The target is an L-amino acid ligase C-terminal domain-containing protein from Chloroflexota, possibly a single domain of it. The site is an exposed strand edge, flanked by loops and a helix. All structures and binding outcomes here are computed predictions, not experimental measurements.

Target sequence: MILRHAIGEEVQSVERDTYAAGVMMIPIPSAGMLKAVKGVEEAEAVPLITGVEITAQLHHLLVPLPEGASYLGFIFARGDTPEAVEEAIRQAHSRLHFEIRREIPVLSMR

Starting binder, a 78-residue minibinder: GPPPPLIIIVDSNGEVTIISGRDQAVIRLDEPIDPREFLREFIELLEKKRRELIVTDEEGREFLIKLENGRLTIEPLR

Predicted starting complex, target first:
């Protein structure tokens, strides 16, 4: 007999949308000037992705660790399970391409 | 090579997964939390608006989470 529906039972499962959410910090892979970011629309189209934010600025120098302590951006996802969220974030990241021109000194003053 | 991406995932049951390359940590918080709320605190840490984050697992153990030299570290508090 199921007696939970009509007799004085206060159902406490009012907020029941179980879900997972995640974020990736995209590290700067090398020093140089950021020339272009490609694949953002493709990354945003991956199922479960809720946002792709590129925080690095075009035409500015990228400074990797330890000095920069900066990142290229964030990828956000929401899904039913942590595993689905991780898969979506990694798939979106694989669609991004950062064009970085390295400034290599050709002369040394010595 | 390039540093690995840092991934933080939290579910509504209070399970937090932190992934950096091959390293993974899973912390089950002492109470359920809104994943967006918890992620905001992690984003503050990643953006260096917060120096550290303290979490308590379901066994009452406290862990110190902080960003050092681009690496997320997780240490038990004494």
């Amino acid at each position: 007999m199921i007696l939970r529906h009509a007799i004085g039972e206060e159902v406490q499962s009012v907020e029941r949308d179980t879900y997972a959410a995640g974020v990736m910090m995209i590290p700067i892979p090398s020093a140089g000037m950021l020339k272009a970011v490609k694949g953002v629309e493709e990354a945003e189209a991956v199922p479960l992705i809720t946002g792709v934010e590129i925080t690095a600025q075009l035409h500015h120098l990228l400074v990797p660790l330890p000095e920069g302590a900066s990142y290229l951006g964030f990828i956000f996802a929401r899904g039913d399970t942590p595993e689905a969220v991780e898969e979506a974030i990694r798939q979106a990241h694989s669609r991004l391409h950062f064009e970085i021109r390295r400034e290599i000194p050709v002369l040394s003053m010595r | 090579g390039p540093p690995p991406p840092l991934i933080i995932i939290v579910d509504s049951n209070g399970e937090v997964t932190i992934i950096s390359g091959r390293d993974q940590a899973v912390i089950r918080l002492d109470e359920p939390i809104d994943p967006r709320e918890f992620l905001r605190e992690f984003i503050e840490l990643l953006e260096k608006k917060r120096r550290e984050l303290i979490v308590t697992d379901e066994e009452g153990r406290e862990f110190l989470i902080k960003l050092e030299n681009g690496r997320l570290t997780i240490e038990p508090l004494r």

The binder's first strand pairs with the target's edge, with L6, I8 and V10 making backbone hydrogen bonds to target M25, V23 and A21. On one side, binder I7 and I9 reach the target helix around E86 and I89. On the other, the binder's helix lies over target Y71, F74 and F76. Each step applies two binder edits to the working design, the best so far, and is compared with it.

Step 1, P5F with I7Y, ranks far worse. Binder P5 had rested on target M24 and P27, and I7 on target M24, I89 and R90. The variant has no reliable pose, so its contacts cannot be read. Two aromatic rings may crowd the area around target M24, but the edits cannot be separated. Both are dropped.

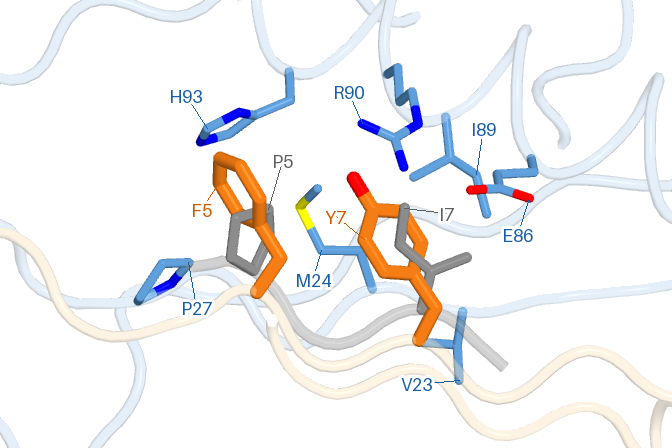
P5F and I7Y near target M24, P27, I89 and R90, with old side chains gray, new ones orange and target residues blue. Only one of the repeated predictions is pictured each time, with dashes for its possible hydrogen bonds; the discussion ignores those that don't recur across predictions.

Step 2, L6T with L46M, ranks better. Binder T6 keeps both the backbone bond and the packing that leucine had with target M25, and β-branched threonine generally suits a strand. In the binder's helix, L46 touched only target M25, whereas the longer, flexible M46 also reaches V23 and F74. Fuller coverage of this nonpolar patch is a plausible explanation, though either edit could contribute. Both enter the working design.

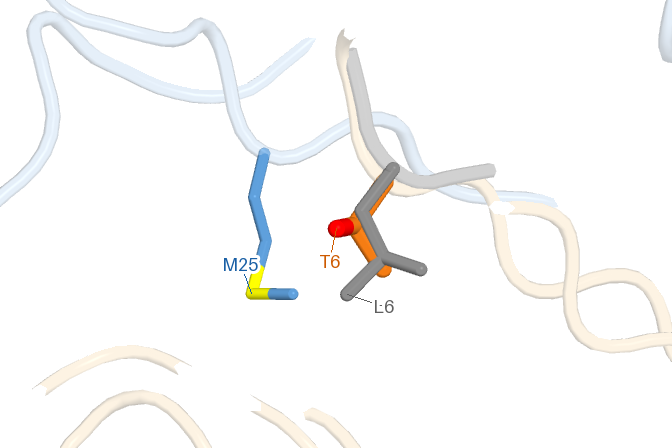
L6T beside target M25.

Step 3 introduces I9W and D34W and is far inferior by the score. Binder I9 sat against target P82, V85 and E86; tryptophan keeps only P82 and picks up T18. The binder loop's D34 had hydrogen-bonded to target Y19, while W34 finds no lasting partner. The binder adopts a different pose, perhaps because an indole cannot fit the space isoleucine filled. Neither edit stays.

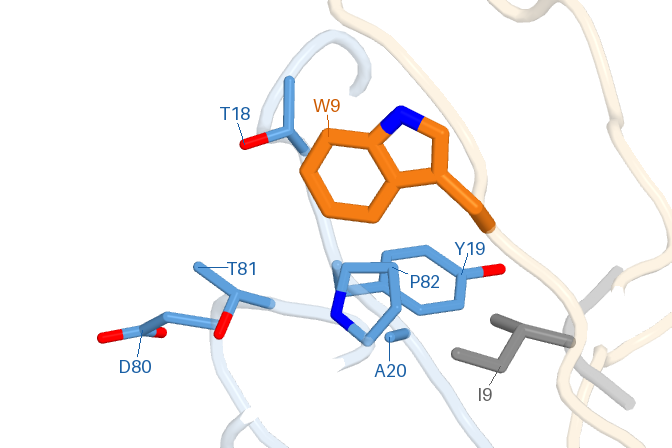
I9W near target T18, Y19 and P82, with the old binder superimposed on the new pose.

With Q24R and L77I, step 4 ranks higher. Binder Q24, on the third strand, had no stable contact. Arginine forms a salt bridge with target E86, although it also lies near the positive target R90. Binder position 77 stays off the interface. Elsewhere, binder I43 gains target V23 and F74, M46 gains a backbone bond to target Y71, and D34 loses its bond to target Y19. The charge pair is an attractive but unisolated explanation. Both edits carry forward.

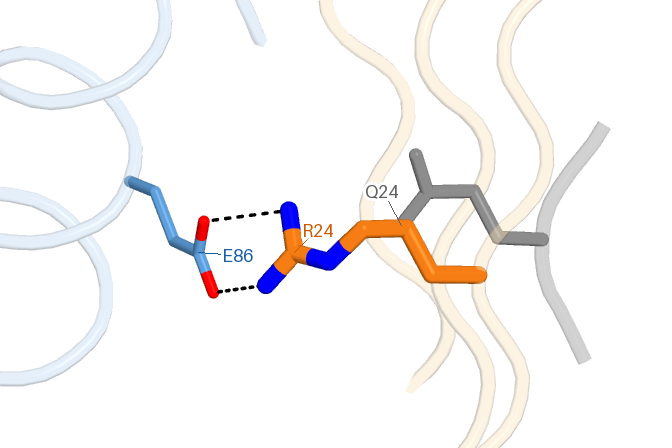
Q24R beside target E86.

Step 5, I8V with N13R, is superior by the score. The slightly smaller V8 preserves the backbone bond to target V23. In the following binder loop, N13 only grazed target T18, while arginine's long side chain lies against it. Binder L67 also gains target L65. The extra loop contacts may help, as may a better fit at position 8. The working design takes both edits.

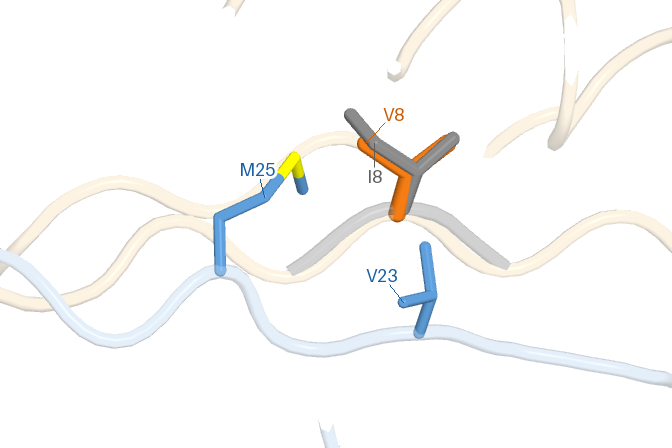
I8V near target V23 and M25.

In step 6, I7M and L39Y rank far lower. Binder M7 retains isoleucine's partners, target M24, I89 and R90, and adds E86. Binder L39 had covered target A21, G22 and V23, but tyrosine lies at M25 and Y71 instead, hydrogen-bonding to the latter. The pose shifts, and binder F42 loses target M25. The ring may be too large for this flat stretch of strand. The pair is discarded.

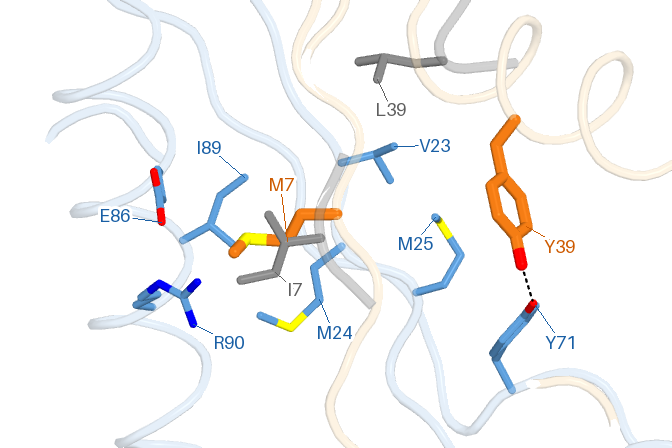
I7M and L39Y among target V23, M24, M25, Y71, I89 and R90.

Step 7 combines I7Y with S12T and ranks far worse. Binder Y7 still touches target M24 and hydrogen-bonds to R90, but gives up packing against I89 and R90. Binder T12 reproduces serine's contacts with target Y19. Suspicion therefore falls on position 7, where a polar bond may be a poor trade for nonpolar packing, though S12T is not cleared. The working design is unchanged.

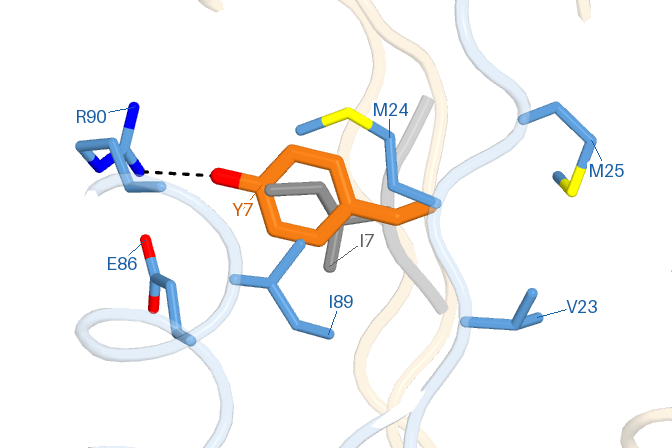
I7Y near target M24, I89 and R90.

V8I and E47R, in step 8, are far inferior by the score. Restoring isoleucine leaves the backbone bond to target V23 intact. Binder E47 lay against target Y71 and F74, whereas arginine keeps only F74. Its binder neighbours also lose hydrogen bonds, M46 to target Y71 and K48 to the backbone of target P66 and G68. This suggests that the end of the binder's helix is disturbed. Neither edit is kept.

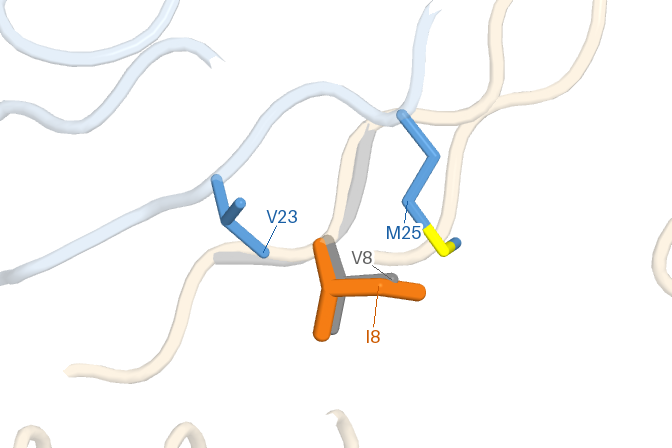
V8I near target V23 and M25.

Step 9, E15H with M46Q, ranks far lower. Binder E15 only brushed target P82, and histidine has no persistent contact. Binder Q46 still lies on target M25 and Y71 and hydrogen-bonds to Y71, but places a polar amide where methionine offered a nonpolar surface. Binder E47 loses target Y71, and K48 loses both loop bonds. Polarity at position 46 may unsettle this corner. Both edits are set aside.

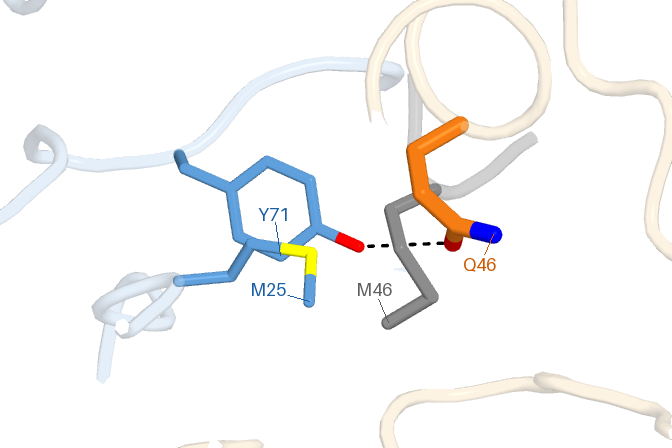
M46Q beside target M25 and Y71.

Step 10 makes V8G and F42N, and the result ranks far worse. Binder G8 keeps the backbone bond to target V23, but glycine generally destabilizes strands. Binder F42 had packed against target M25, and asparagine does not. The pose moves, with binder I43 losing target F74 and F76 and M46 losing target M25. Removing two hydrophobic side chains probably undermines the support between the binder's strand and helix. Neither carries forward.

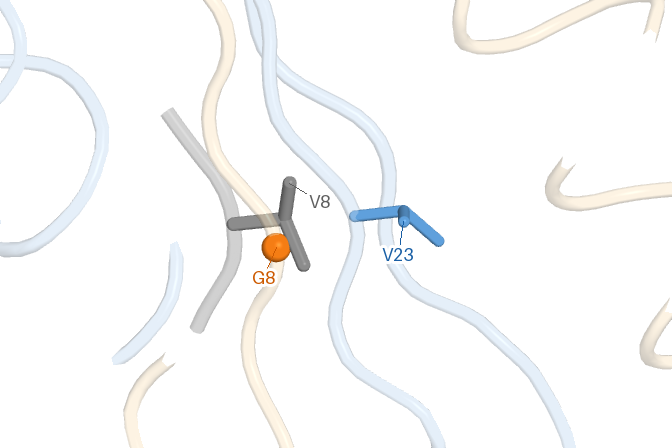
V8G beside target V23, with the old binder superimposed on the new pose.

For step 11, E47D with G70S, the ranking is far lower. One methylene shorter than glutamate, binder D47 loses target F74 and only skims Y71. Binder loop position 70 remains marginal, near target L65, with either residue. Binder M46 also loses target M25 and its backbone bond to Y71. Aspartate preserves the charge, so reach or helix preference may matter more, though losing a loop glycine could also hurt. Both are dropped.

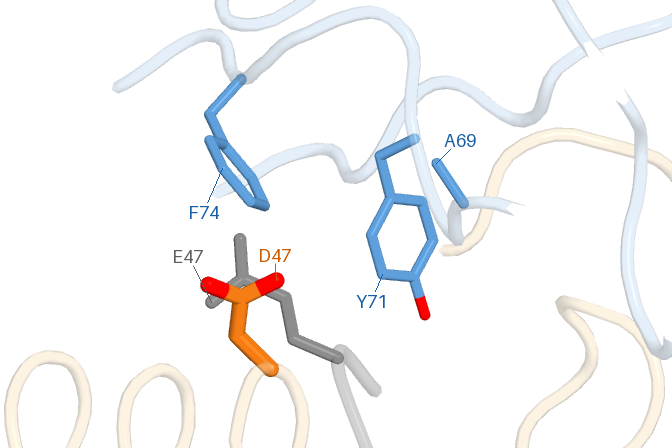
E47D near target A69, Y71 and F74.

Step 12, D11T with L67M, is far inferior by the score. Binder D11 rested on target A20, and L67, on the fifth strand, on target L65. Both replacements make only glancing contacts. The pose shifts, binder E47 loses target Y71, and K48 loses its loop bonds. These peripheral residues may help hold the binder in position. The working design stands.

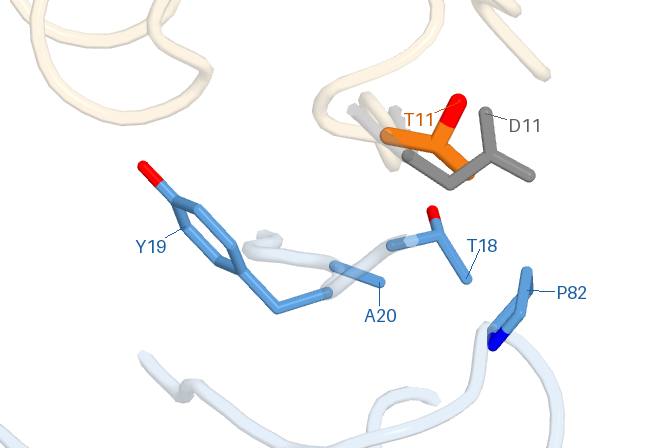
D11T near target Y19, A20 and P82.

P5V and F42L rank far worse in step 13. Binder P5 lay on target M24, while valine touches M25 instead. Leucine at binder position 42, although hydrophobic, loses phenylalanine's contact with target M25. As the pose shifts, binder P2 and P3 leave target P29 and P27, and T6 no longer packs on target M25. Proline's rigidity, phenylalanine's reach or both may be needed. Neither edit stays.

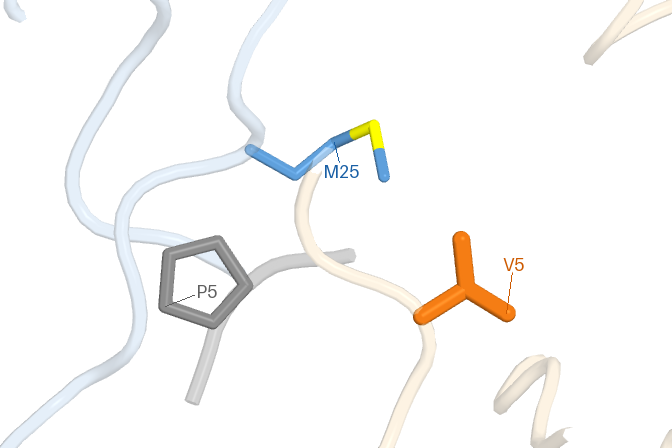
P5V beside target M25, with the old binder superimposed on the new pose.

Step 14, R24H with D34V, ranks far lower. Histidine is shorter than arginine and mostly neutral, and the salt bridge to target E86 disappears. Binder position 34 only grazes target Y19 before and after, while L67 loses target L65. This fits a useful role for the salt bridge, but valine could also disturb the binder's loop. The pair is discarded.

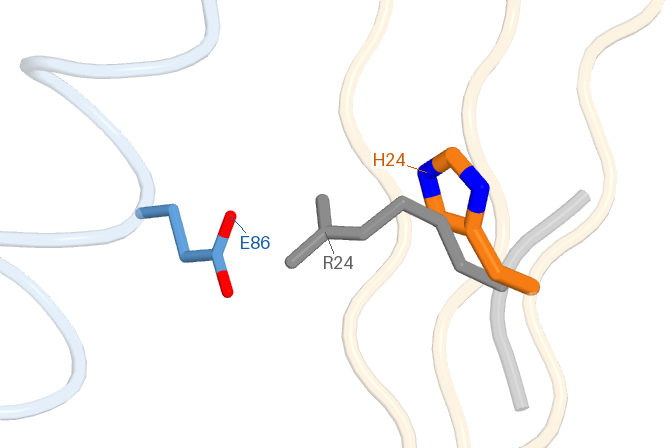
R24H beside target E86.

Step 15 tries L39I and K48D and is far inferior by the score. Binder I39 keeps target G22 and V23 but loses A21. Binder K48 had hydrogen-bonded to the backbone of target P66 and G68 and lain against A69; aspartate does none of this. A short acid is a poor partner for backbone carbonyls, and nearby target E67 might repel it. Isoleucine's branching could also contribute. Both edits are dropped.

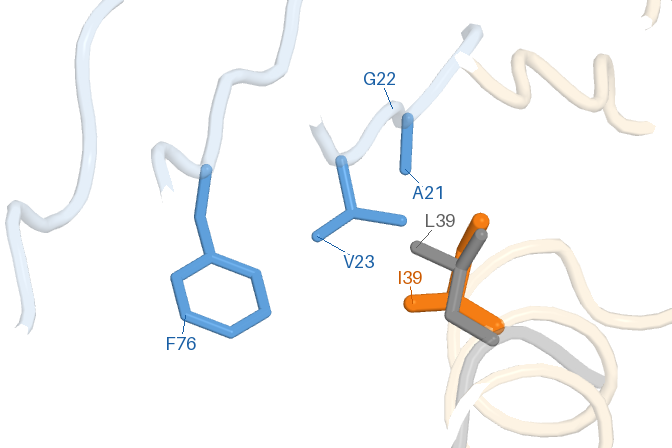
L39I near target A21, G22, V23 and F76.

With P3Q and F42G, step 16 ranks far worse. Binder Q3 loses proline's contact with target P27, and P2 comes away from target P29. Binder G42 has no side chain to offer target M25, and M46 loses its contacts with target Y71. A looser proline segment and a helix weakened by glycine are both plausible causes. Neither edit is kept.

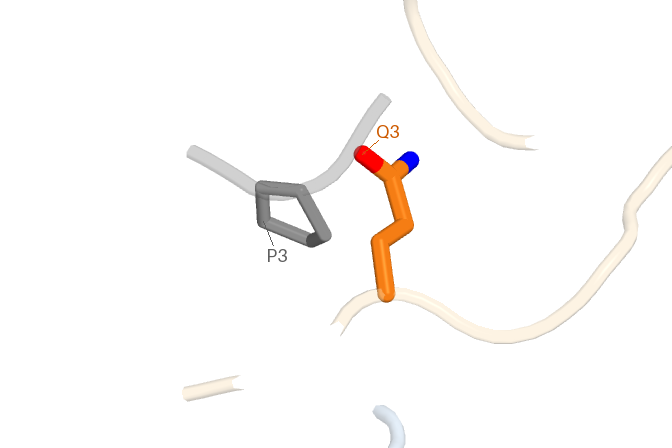
P3Q, with the old binder superimposed on the new pose and no target residue near enough to draw.

The best design is the one from step 5, carrying L6T, I8V, N13R, Q24R, L46M and L77I. It ranks far better than the start, and its interface is predicted with confidence.

Final binder: GPPPPTIVIVDSRGEVTIISGRDRAVIRLDEPIDPREFLREFIELMEKKRRELIVTDEEGREFLIKLENGRLTIEPIR

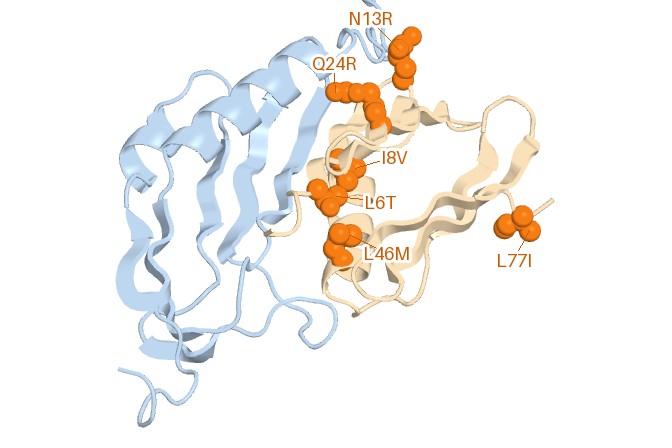
The final complex, with the target pale blue, the binder pale orange and side chains that differ from the start as orange spheres.

Because the edits came in pairs, the preferences at individual positions remain inferences. The predictions favor a binder strand that pairs with target A21, V23 and M25, with compact β-branched residues at binder positions 6 and 8. They favor isoleucines at 7 and 9, facing target M24, P82, V85 and I89. On the binder's helix, they favor L39 over target A21 to V23, and nonpolar F42, I43 and M46 across target M25, Y71, F74 and F76.

At the rim, the favored binder has long charged side chains: R24 for target E86, R13 against target T18, E47 against target Y71 and F74, and K48 for the backbone of target P66 and G68. It also retains its N-terminal prolines, along with D11 and L67. The predictions disfavor variants that put large aromatics at binder positions 7, 9 or 39, shrink F42, make position 46 polar, or shorten or reverse the charged residues at 24, 47 and 48.